User: The target is a hexapeptide transferase from a Deltaproteobacteria bacterium.

Target sequence: MKKLVLVGGGGHAKVLAGELMRLGEYGLLGYTALHDAGPLLGLPFLGGDEILAGIIRSHPGCAAALGIGTVNTSEFRKAVFLSLRDQGFEFPAIISPHAVVGEETALGDATVVFAGAVVNPGVRFGRGVIVNTNASVDHDGQIGDFVHIAPGATLSGGVSVGDFSFIGTGASLIQGVRIGSKCLIGAGAVVTKDCLEAGTYVGVPARRKG

Starting binder: MKLGVYSKAAVDYLLSKYSDNPDIQREVREYARKIEKSDGGTSYQLLKELLKQFDPDVYDSFLKN

Co-folded model of the target and the binder:
């Protein structure tokens, strides 16, 4: 059974830990973080930076799950991903057993699809994407690297989303809209036109905030 | 000596974020050198100080993760 270390010890890591336990596909070693917050759903704290090199030596090709949550449109999660990859960790895509992922999908390294999410055929995801609880991405969507599709967001067919964008909780995007890089779509926003310029878009219909 | 995963990520991130600010880049590199020479407890405190100073939002998220 391939070994996996969970990198991060907060709320996002807790959700990932639950999904990994339900999957039962990995030998879960525990979690790493900057401090010991006690067991994470029973997973032991393994240490911080000092322990990760030892883990990869003991388990060559060990998997890692990126348990650091999204911070707005920041590139911090990518920096953590690259730092771990440089150490030799592998990053499988992780799909909840309670998600639906259709045919012809592509999922980049470290991409996760949580419970209740529906991904229809032909969707392509970059690396480090979060398709959060009950989100849906309809046919032929094109999702960049390190995009967060927050809980309950609904993306219609043919939607594209640039790198590092955050699609807020319960937001709705109509067919074919294009979202640029580093765009934050506010919770509950209804996007009826392209949002190409980096920035925050809110409301019904969504408009860029000045 | 090399930085650990979290420290390297934070340093690389901040150097990129402040690519147009040589003074902040110098400060970030000073922190990186101090972190490389310290043990786990001191390294952790220096990393927190670095993030708190130059990106409070990432600092807040990092503490919660």
């Amino acid at each position: 059974m391939k070994k996996l270390v969970l990198v991060g010890g907060g709320g996002h890591a807790k959700v990932l830990a639950g999904e990994l336990m339900r999957l039962g596909e990995y030998g879960l070693l525990g979690y790493t973080a900057l401090h010991d917050a006690g067991p994470l759903l029973g997973l032991p704290f393994l240490g911080g930076d000092e322990i990760l090199a030892g883990i990869i030596r003991s388990h060559p090709g060990c998997a890692a799950a990126l348990g650091i949550g999204t911070v707005n449109t920041s590139e911090f999660r990518k920096a953590v991903f690259l730092s771990l990859r440089d150490q030799g960790f592998e990053f499988p895509a992780i799909i909840s057993p309670h998600a639906v992922v259709g045919e012809e999908t592509a999922l980049g390294d470290a991409t996760v699809v949580f419970a209740g999410a529906v991904v229809n055929p032909g969707v392509r995801f970059g690396r480090g994407v979060i398709v959060n609880t009950n989100a849906s991405v309809d046919h032929d969507g094109q999702i960049g690297d390190f995009v967060h599709i927050a809980p309950g967001a609904t993306l219609s067919g043919g939607v594209s989303v640039g790198d590092f964008s955050f699609i807020g909780t319960g937001a709705s995007l109509i067919q074919g809209v294009r979202i640029g890089s580093k765009c934050l779509i506010g919770a509950g926003a209804v996007v009826t036109k392209d949002c190409l310029e980096a920035g925050t878009y809110v409301g019904v219909p969504a408009r860029r905030k000045g | 000596m090399k930085l650990g995963v979290y420290s390297k990520a934070a340093v690389d991130y901040l150097l990129s974020k402040y690519s147009d600010n040589p003074d902040i880049q110098r400060e970030v590199r000073e922190y990186a050198r101090k972190i490389e020479k310290s043990d786990g407890g001191t390294s952790y405190q220096l990393l927190k100080e670095l993030l708190k100073q130059f990106d409070p939002d990432v600092y807040d998220s990092f503490l919660k993760n």

Expert: Every structure here is computed, and each outcome reflects how a modelled interface is rated, with nothing measured.

User: What do Ala9Ser, Val58Gly and Asn65His do to the binder?

Expert: Predicted binding is much weaker. In the binder's first helix, Ser9 keeps alanine's contacts with target Ala79 and Val80 and adds a hydrogen bond. But Gly58, in the fourth helix, gives up valine's packing against target Val71 and Phe76, and the C-terminal His65 loses a backbone hydrogen bond to target Gly10. These losses may outweigh the new contacts. The starting design remains the parent.

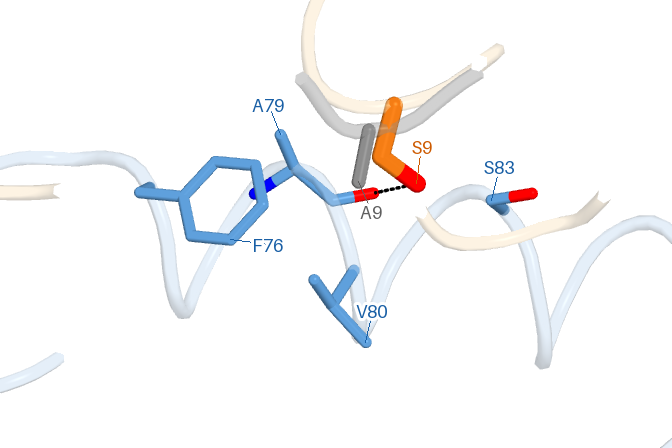
Ala9Ser beside target Phe76, Ala79, Val80 and Ser83, with the old side chain gray, the new one orange and target residues blue. The close-ups each come from a single predicted structure, whose polar contacts are dashed; the description keeps to bonds found in a majority of the models.

User: How about Tyr13Arg, Val58Tyr, Leu63Asn and Asn65Leu?

Expert: They give a large predicted loss. The variant cannot be placed reliably, so its contacts are unknown. In the parent, Tyr13 lies against target Ser74, Glu75 and Phe76, and Val58 also meets Phe76. Changing both could disturb that shared patch.

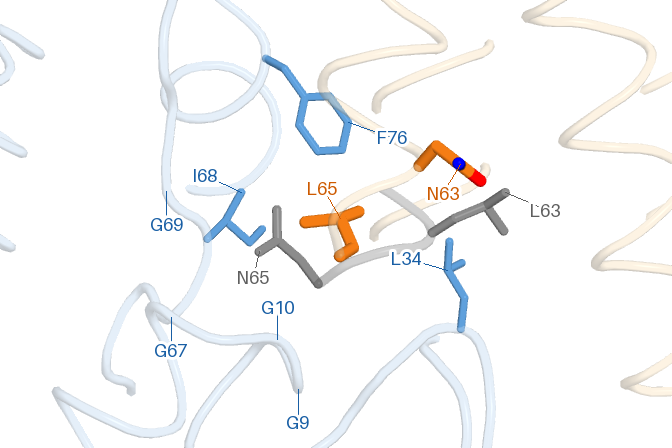
Asn65Leu and Leu63Asn with target Gly10, Leu34 and Ile68.

User: And Ser7Arg, Asp57Leu, Lys64Tyr and Asn65Leu?

Expert: Predicted affinity is far lower. Arg7 trades serine's side-chain hydrogen bond to target Asp49 for a salt bridge, but the other new residues only graze the target. The bond to target Gly10 disappears, as does the binder's packing against target Leu34 through Leu47 and against Val71 through Val58 and Ser61. The salt bridge apparently cannot compensate.

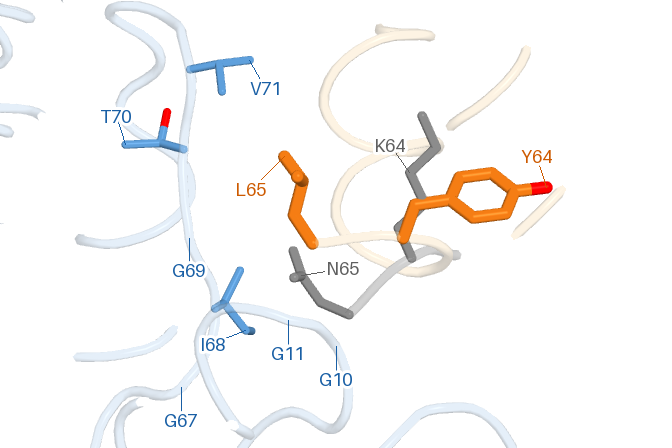
Asn65Leu and Lys64Tyr near target Gly10, Gly11 and Ile68.

User: What happens with Ser7Arg, Lys8Asn, Tyr13His and Phe62Ile?

Expert: The predicted effect is strongly negative, and the binding arrangement is uncertain. Asn8 lacks the charge for lysine's salt bridge to target Asp86. His13 and Ile62 shrink two side chains that cover target Phe76 in the parent. Any of these could contribute.

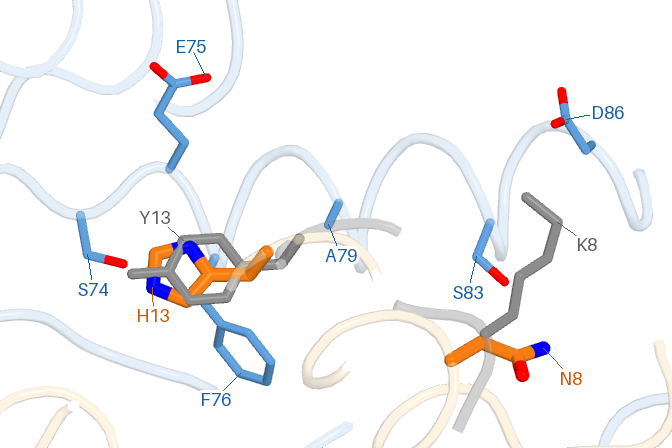
Tyr13His and Lys8Asn with target Glu75, Phe76 and Asp86.

User: What about Gly4Thr, Leu63Ala and Asn65Gln?

Expert: Predicted binding is stronger, and this variant becomes the parent. Just before the first helix, where glycine makes little contact, Thr4 hydrogen-bonds to target Asp49 and rests against Glu50. Gln65 moves its backbone hydrogen bond from target Gly10 to Leu34 and meets Ile68, while position 63 stays peripheral. Binder Tyr44 also gains a hydrogen bond to Asp49, and Tyr6 exchanges contacts with target Thr32 and Ala33 for Ile68. Better anchoring at both ends may explain the result, though no change is isolated.

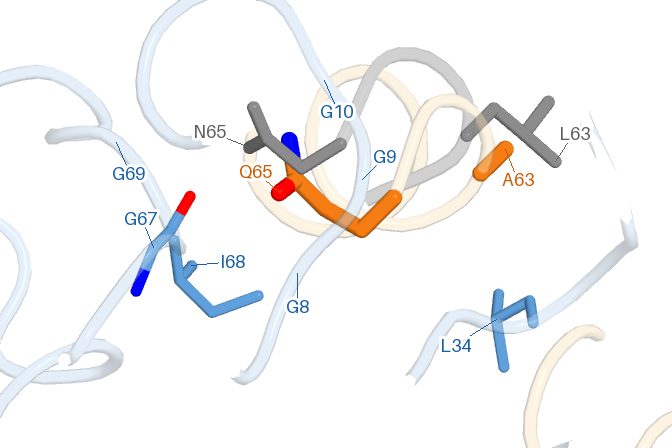
Asn65Gln and Leu63Ala near target Gly10, Leu34 and Ile68.

User: From there, what do Tyr6Trp, Ser7Leu, Tyr13Arg and Tyr44Phe do?

Expert: They are predicted to destabilize the complex greatly, leaving no dependable model of it. The parent's Tyr6 nestles among target Val7, Leu34, Asp49 and Ile68, where tryptophan may be too bulky. Phe44 lacks the hydroxyl that tyrosine offers Asp49, and Arg13 removes the ring beside target Phe76.

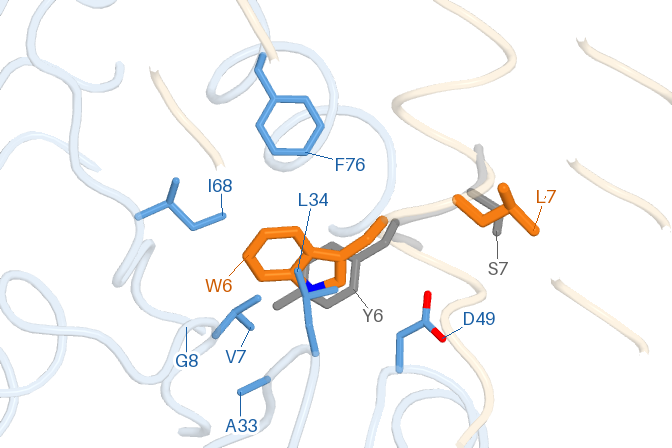
Tyr6Trp and Ser7Leu with target Val7, Leu34, Asp49 and Ile68.

User: How does the parent respond to Ala9Gln, Tyr13Phe, Tyr44His and Phe62Met?

Expert: Predicted affinity falls sharply. No trustworthy pose emerges, so the reasons are tentative. Glutamine may crowd the spot where Ala9 meets target Ala79 and Val80, and the shorter His44 may miss tyrosine's hydrogen bonds to target Asp49. The milder changes at 13 and 62 cannot be judged separately.

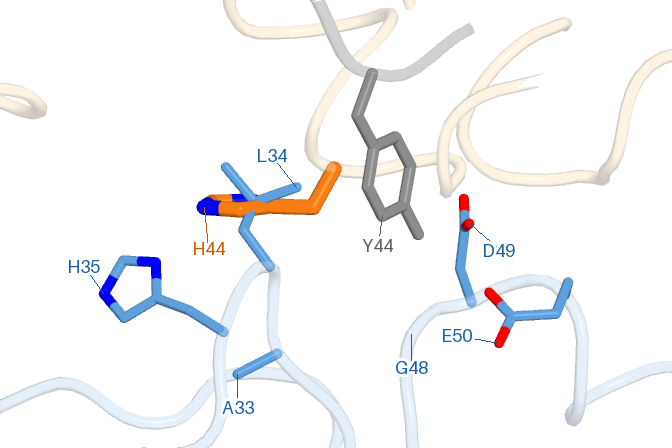
Tyr44His near target Leu34, Asp49 and Glu50, with the variant laid onto the parent's pose.

User: And Val5Ala, Ser7Asn, Ser61Phe and Gln65Leu?

Expert: The result is a large predicted loss. Ala5 keeps valine's backbone hydrogen bonds but no longer reaches target Leu52 or Gln87. Leu65 loses the backbone bond to target Leu34, and binder Tyr44 lets go of target Asp49. Asn7 stays marginal, as serine is in the parent. Phe61 adds contacts with target Ile68 and Gly69, seemingly too little to offset the rest.

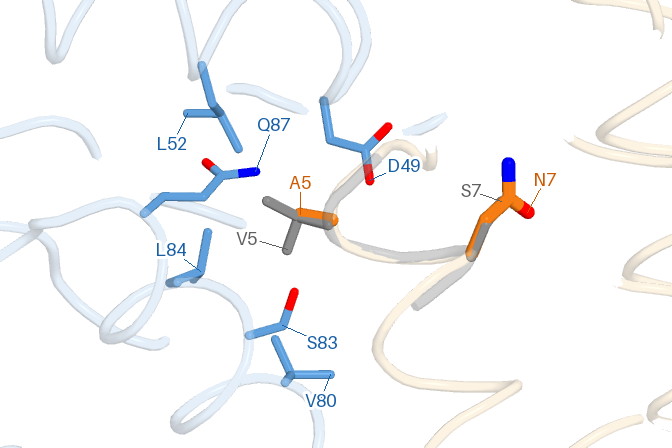
Val5Ala and Ser7Asn with target Asp49, Leu52, Leu84 and Gln87.

User: What comes of Gly40Val, Tyr44Arg, Asp57Glu and Phe62Leu?

Expert: Predicted affinity is higher, making this the new parent. In the third helix, Val40 reaches target Glu50, which glycine does not. Arg44 gives up tyrosine's hydrogen bonds to target Asp49 but forms a salt bridge with Glu50 and still touches Leu34. Its long, positively charged side chain plausibly suits an acidic patch beside a leucine. Glu57 sits more fully against target Val71, and Leu62 preserves phenylalanine's contacts with target Leu34 and Phe76. The gain belongs to the set, and comes despite Gln65 losing its backbone bond.

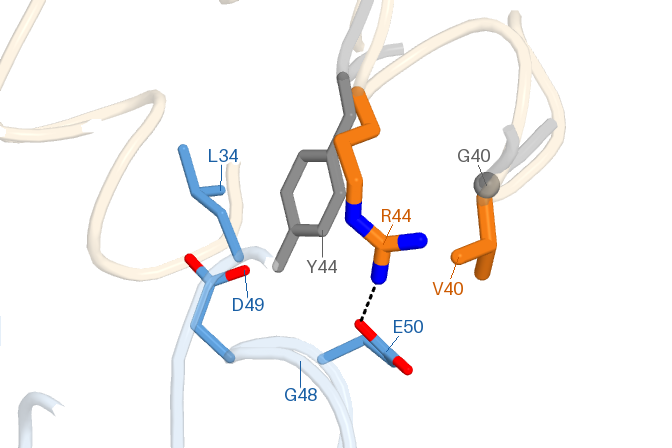
Tyr44Arg and Gly40Val beside target Leu34, Asp49 and Glu50.

User: What if that design takes Val5Pro, Tyr13Gln, Leu47His and Leu62Val?

Expert: Predicted binding is far weaker, and the pose is unresolved. The parent's Val5 makes backbone hydrogen bonds to target Asp49 and Ser83, and proline has no amide hydrogen to donate. Gln13 and Val62 could also leave target Phe76 less covered. Leu47 has little contact to lose.

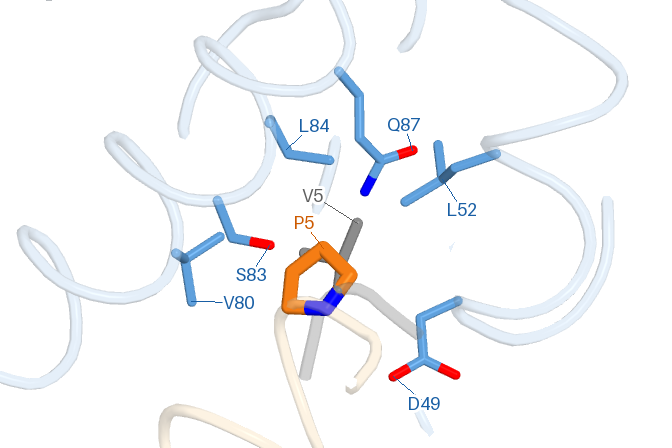
Val5Pro with target Asp49, Leu52, Ser83 and Leu84.

User: How about Val5Thr, Tyr13Ser, Val58Glu and Leu62Asn?

Expert: The predicted effect is heavily negative, with no reliable placement on the target. These changes put polar or charged groups where the parent meets nonpolar surface: target Leu52 and Leu84 at position 5, and Phe76 at the others. Lost hydrophobic packing is a likely cause.

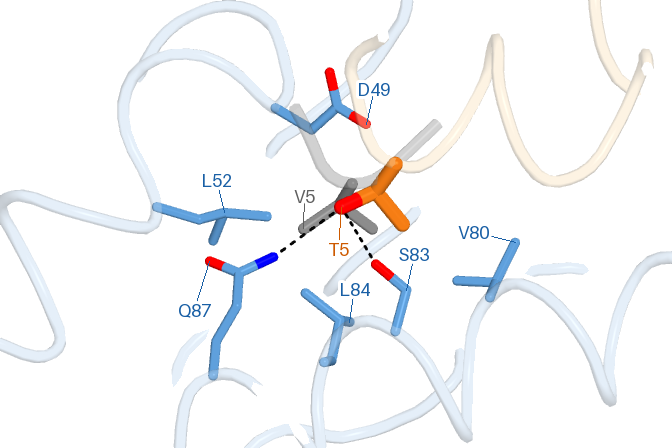
Val5Thr with target Leu52, Val80 and Leu84.

User: What about Thr4Ser, Ser16Glu, Lys52Arg and Ser61Phe?

Expert: Predicted affinity is essentially unchanged, so the parent stays. Ser4 keeps threonine's hydrogen bond to target Asp49, and positions 16 and 52 have no lasting target contact. Phe61 again reaches target Ile68 and Gly69, while binder Tyr6 loses Ile68 and Arg44 loses target Leu34. The extra bulk may simply exchange some contacts for others.

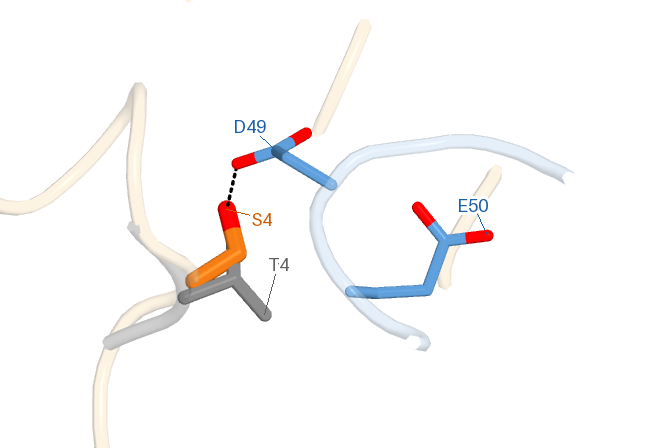
Thr4Ser beside target Asp49 and Glu50.

User: And Thr4Ser with Lys37Ala?

Expert: The predicted effect is neutral, and neither change is carried forward. Position 37, in the second helix, is off the interface before and after. Ser4 reproduces threonine's contacts with target Asp49 and Glu50, suggesting that the methyl group is dispensable.

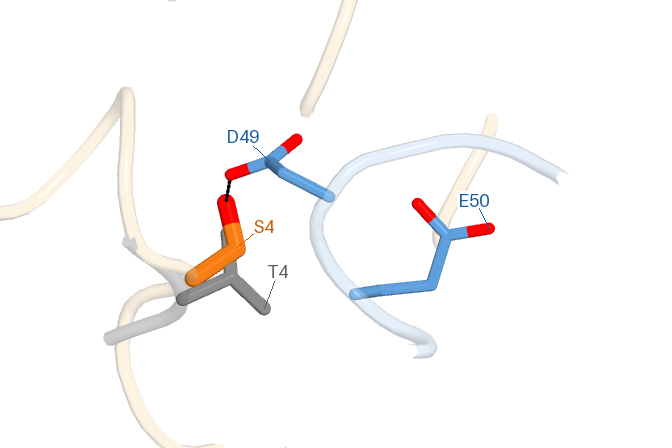
Thr4Ser with target Asp49 and Glu50.

User: What do Tyr6Phe, Ala9Val and Val58Leu do?

Expert: They are predicted to destabilize the complex substantially, although each is chemically modest. Phe6 loses target Leu34, and Leu58 keeps target Phe76 but loses Val71. Val9 adds contact with Phe76, yet nearby binder Val5 loses its packing against target Leu52 and its bond to Ser83. Larger side chains may shift a closely fitted binder.

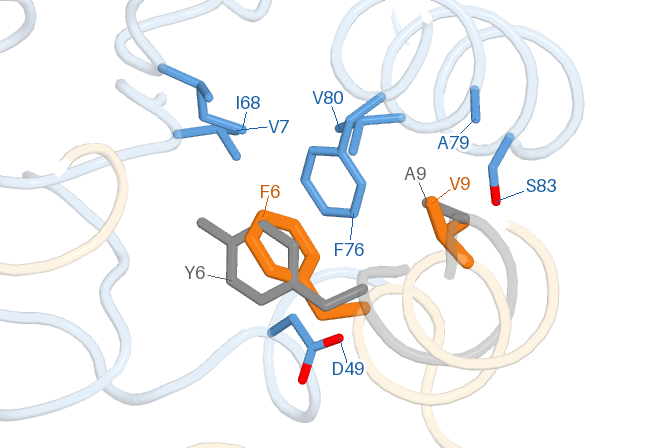
Tyr6Phe and Ala9Val among target Ile68, Phe76, Ala79 and Val80.

User: And Ile35Met with Lys48Phe?

Expert: That pair gives a predicted gain and is kept. In the third helix, Phe48 settles against target Leu34, which lysine only brushes, and an aromatic ring suits that nonpolar side chain. Binder Arg44 adds a salt bridge to target Asp49, and Gln65 recovers its backbone bond to Leu34. Position 35 stays off the interface, so Phe48 is the likelier cause, though an indirect effect of Met35 is possible.

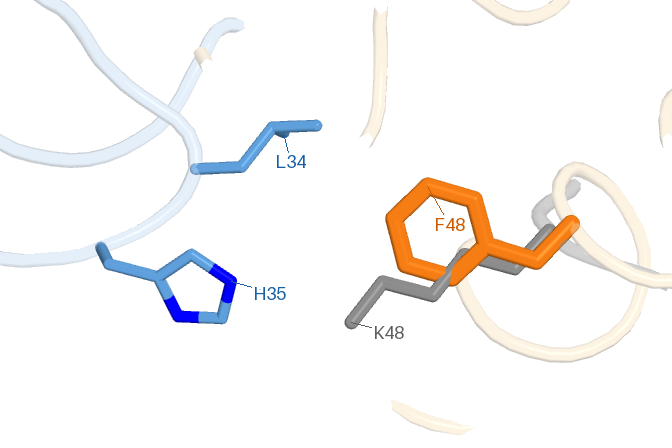
Lys48Phe beside target Leu34 and His35.

User: Which design is best overall?

Expert: This last variant, with a confidently modelled interface and far stronger predicted binding than the start. It carries Gly4Thr, Ile35Met, Gly40Val, Tyr44Arg, Lys48Phe, Asp57Glu, Phe62Leu, Leu63Ala and Asn65Gln.

Final binder: MKLTVYSKAAVDYLLSKYSDNPDIQREVREYARKMEKSDVGTSRQLLFELLKQFDPEVYDSLAKQ

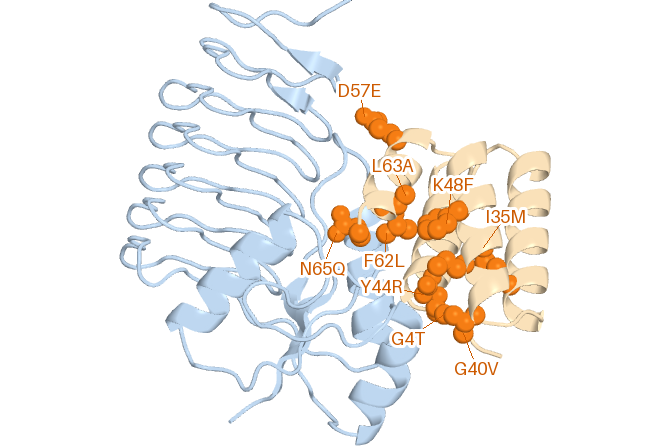
The whole final complex, with the target pale blue, the binder pale orange and side chains that differ from the start as orange spheres.

User: So what does this target want from a binder?

Expert: At target Asp49 and Glu50, the predictions favor a small hydroxyl side chain at binder position 4, arginine at 44 and valine at 40. Along the first helix, they favor Val5 against target Leu52 and Leu84 with its backbone free to hydrogen-bond, Tyr6 between target Leu34 and Ile68, and a small Ala9 against target Ala79 and Val80.

They also favor nonpolar cover for target Leu34 and Phe76, supplied by binder Tyr13, Phe48, Val58 and Leu62, with Glu57 against target Val71 and Gln65 bonding to the backbone of Leu34. Binder positions 16, 37 and 52 appear tolerant.

Every variant that replaces Val5, Tyr6, Ala9, Tyr13 or Val58, or puts leucine at 65, shows a large predicted loss. Those changes always come with others, so individual blame is uncertain, but the predictions favor keeping that core's shape and avoiding proline, added bulk or new polar groups within it.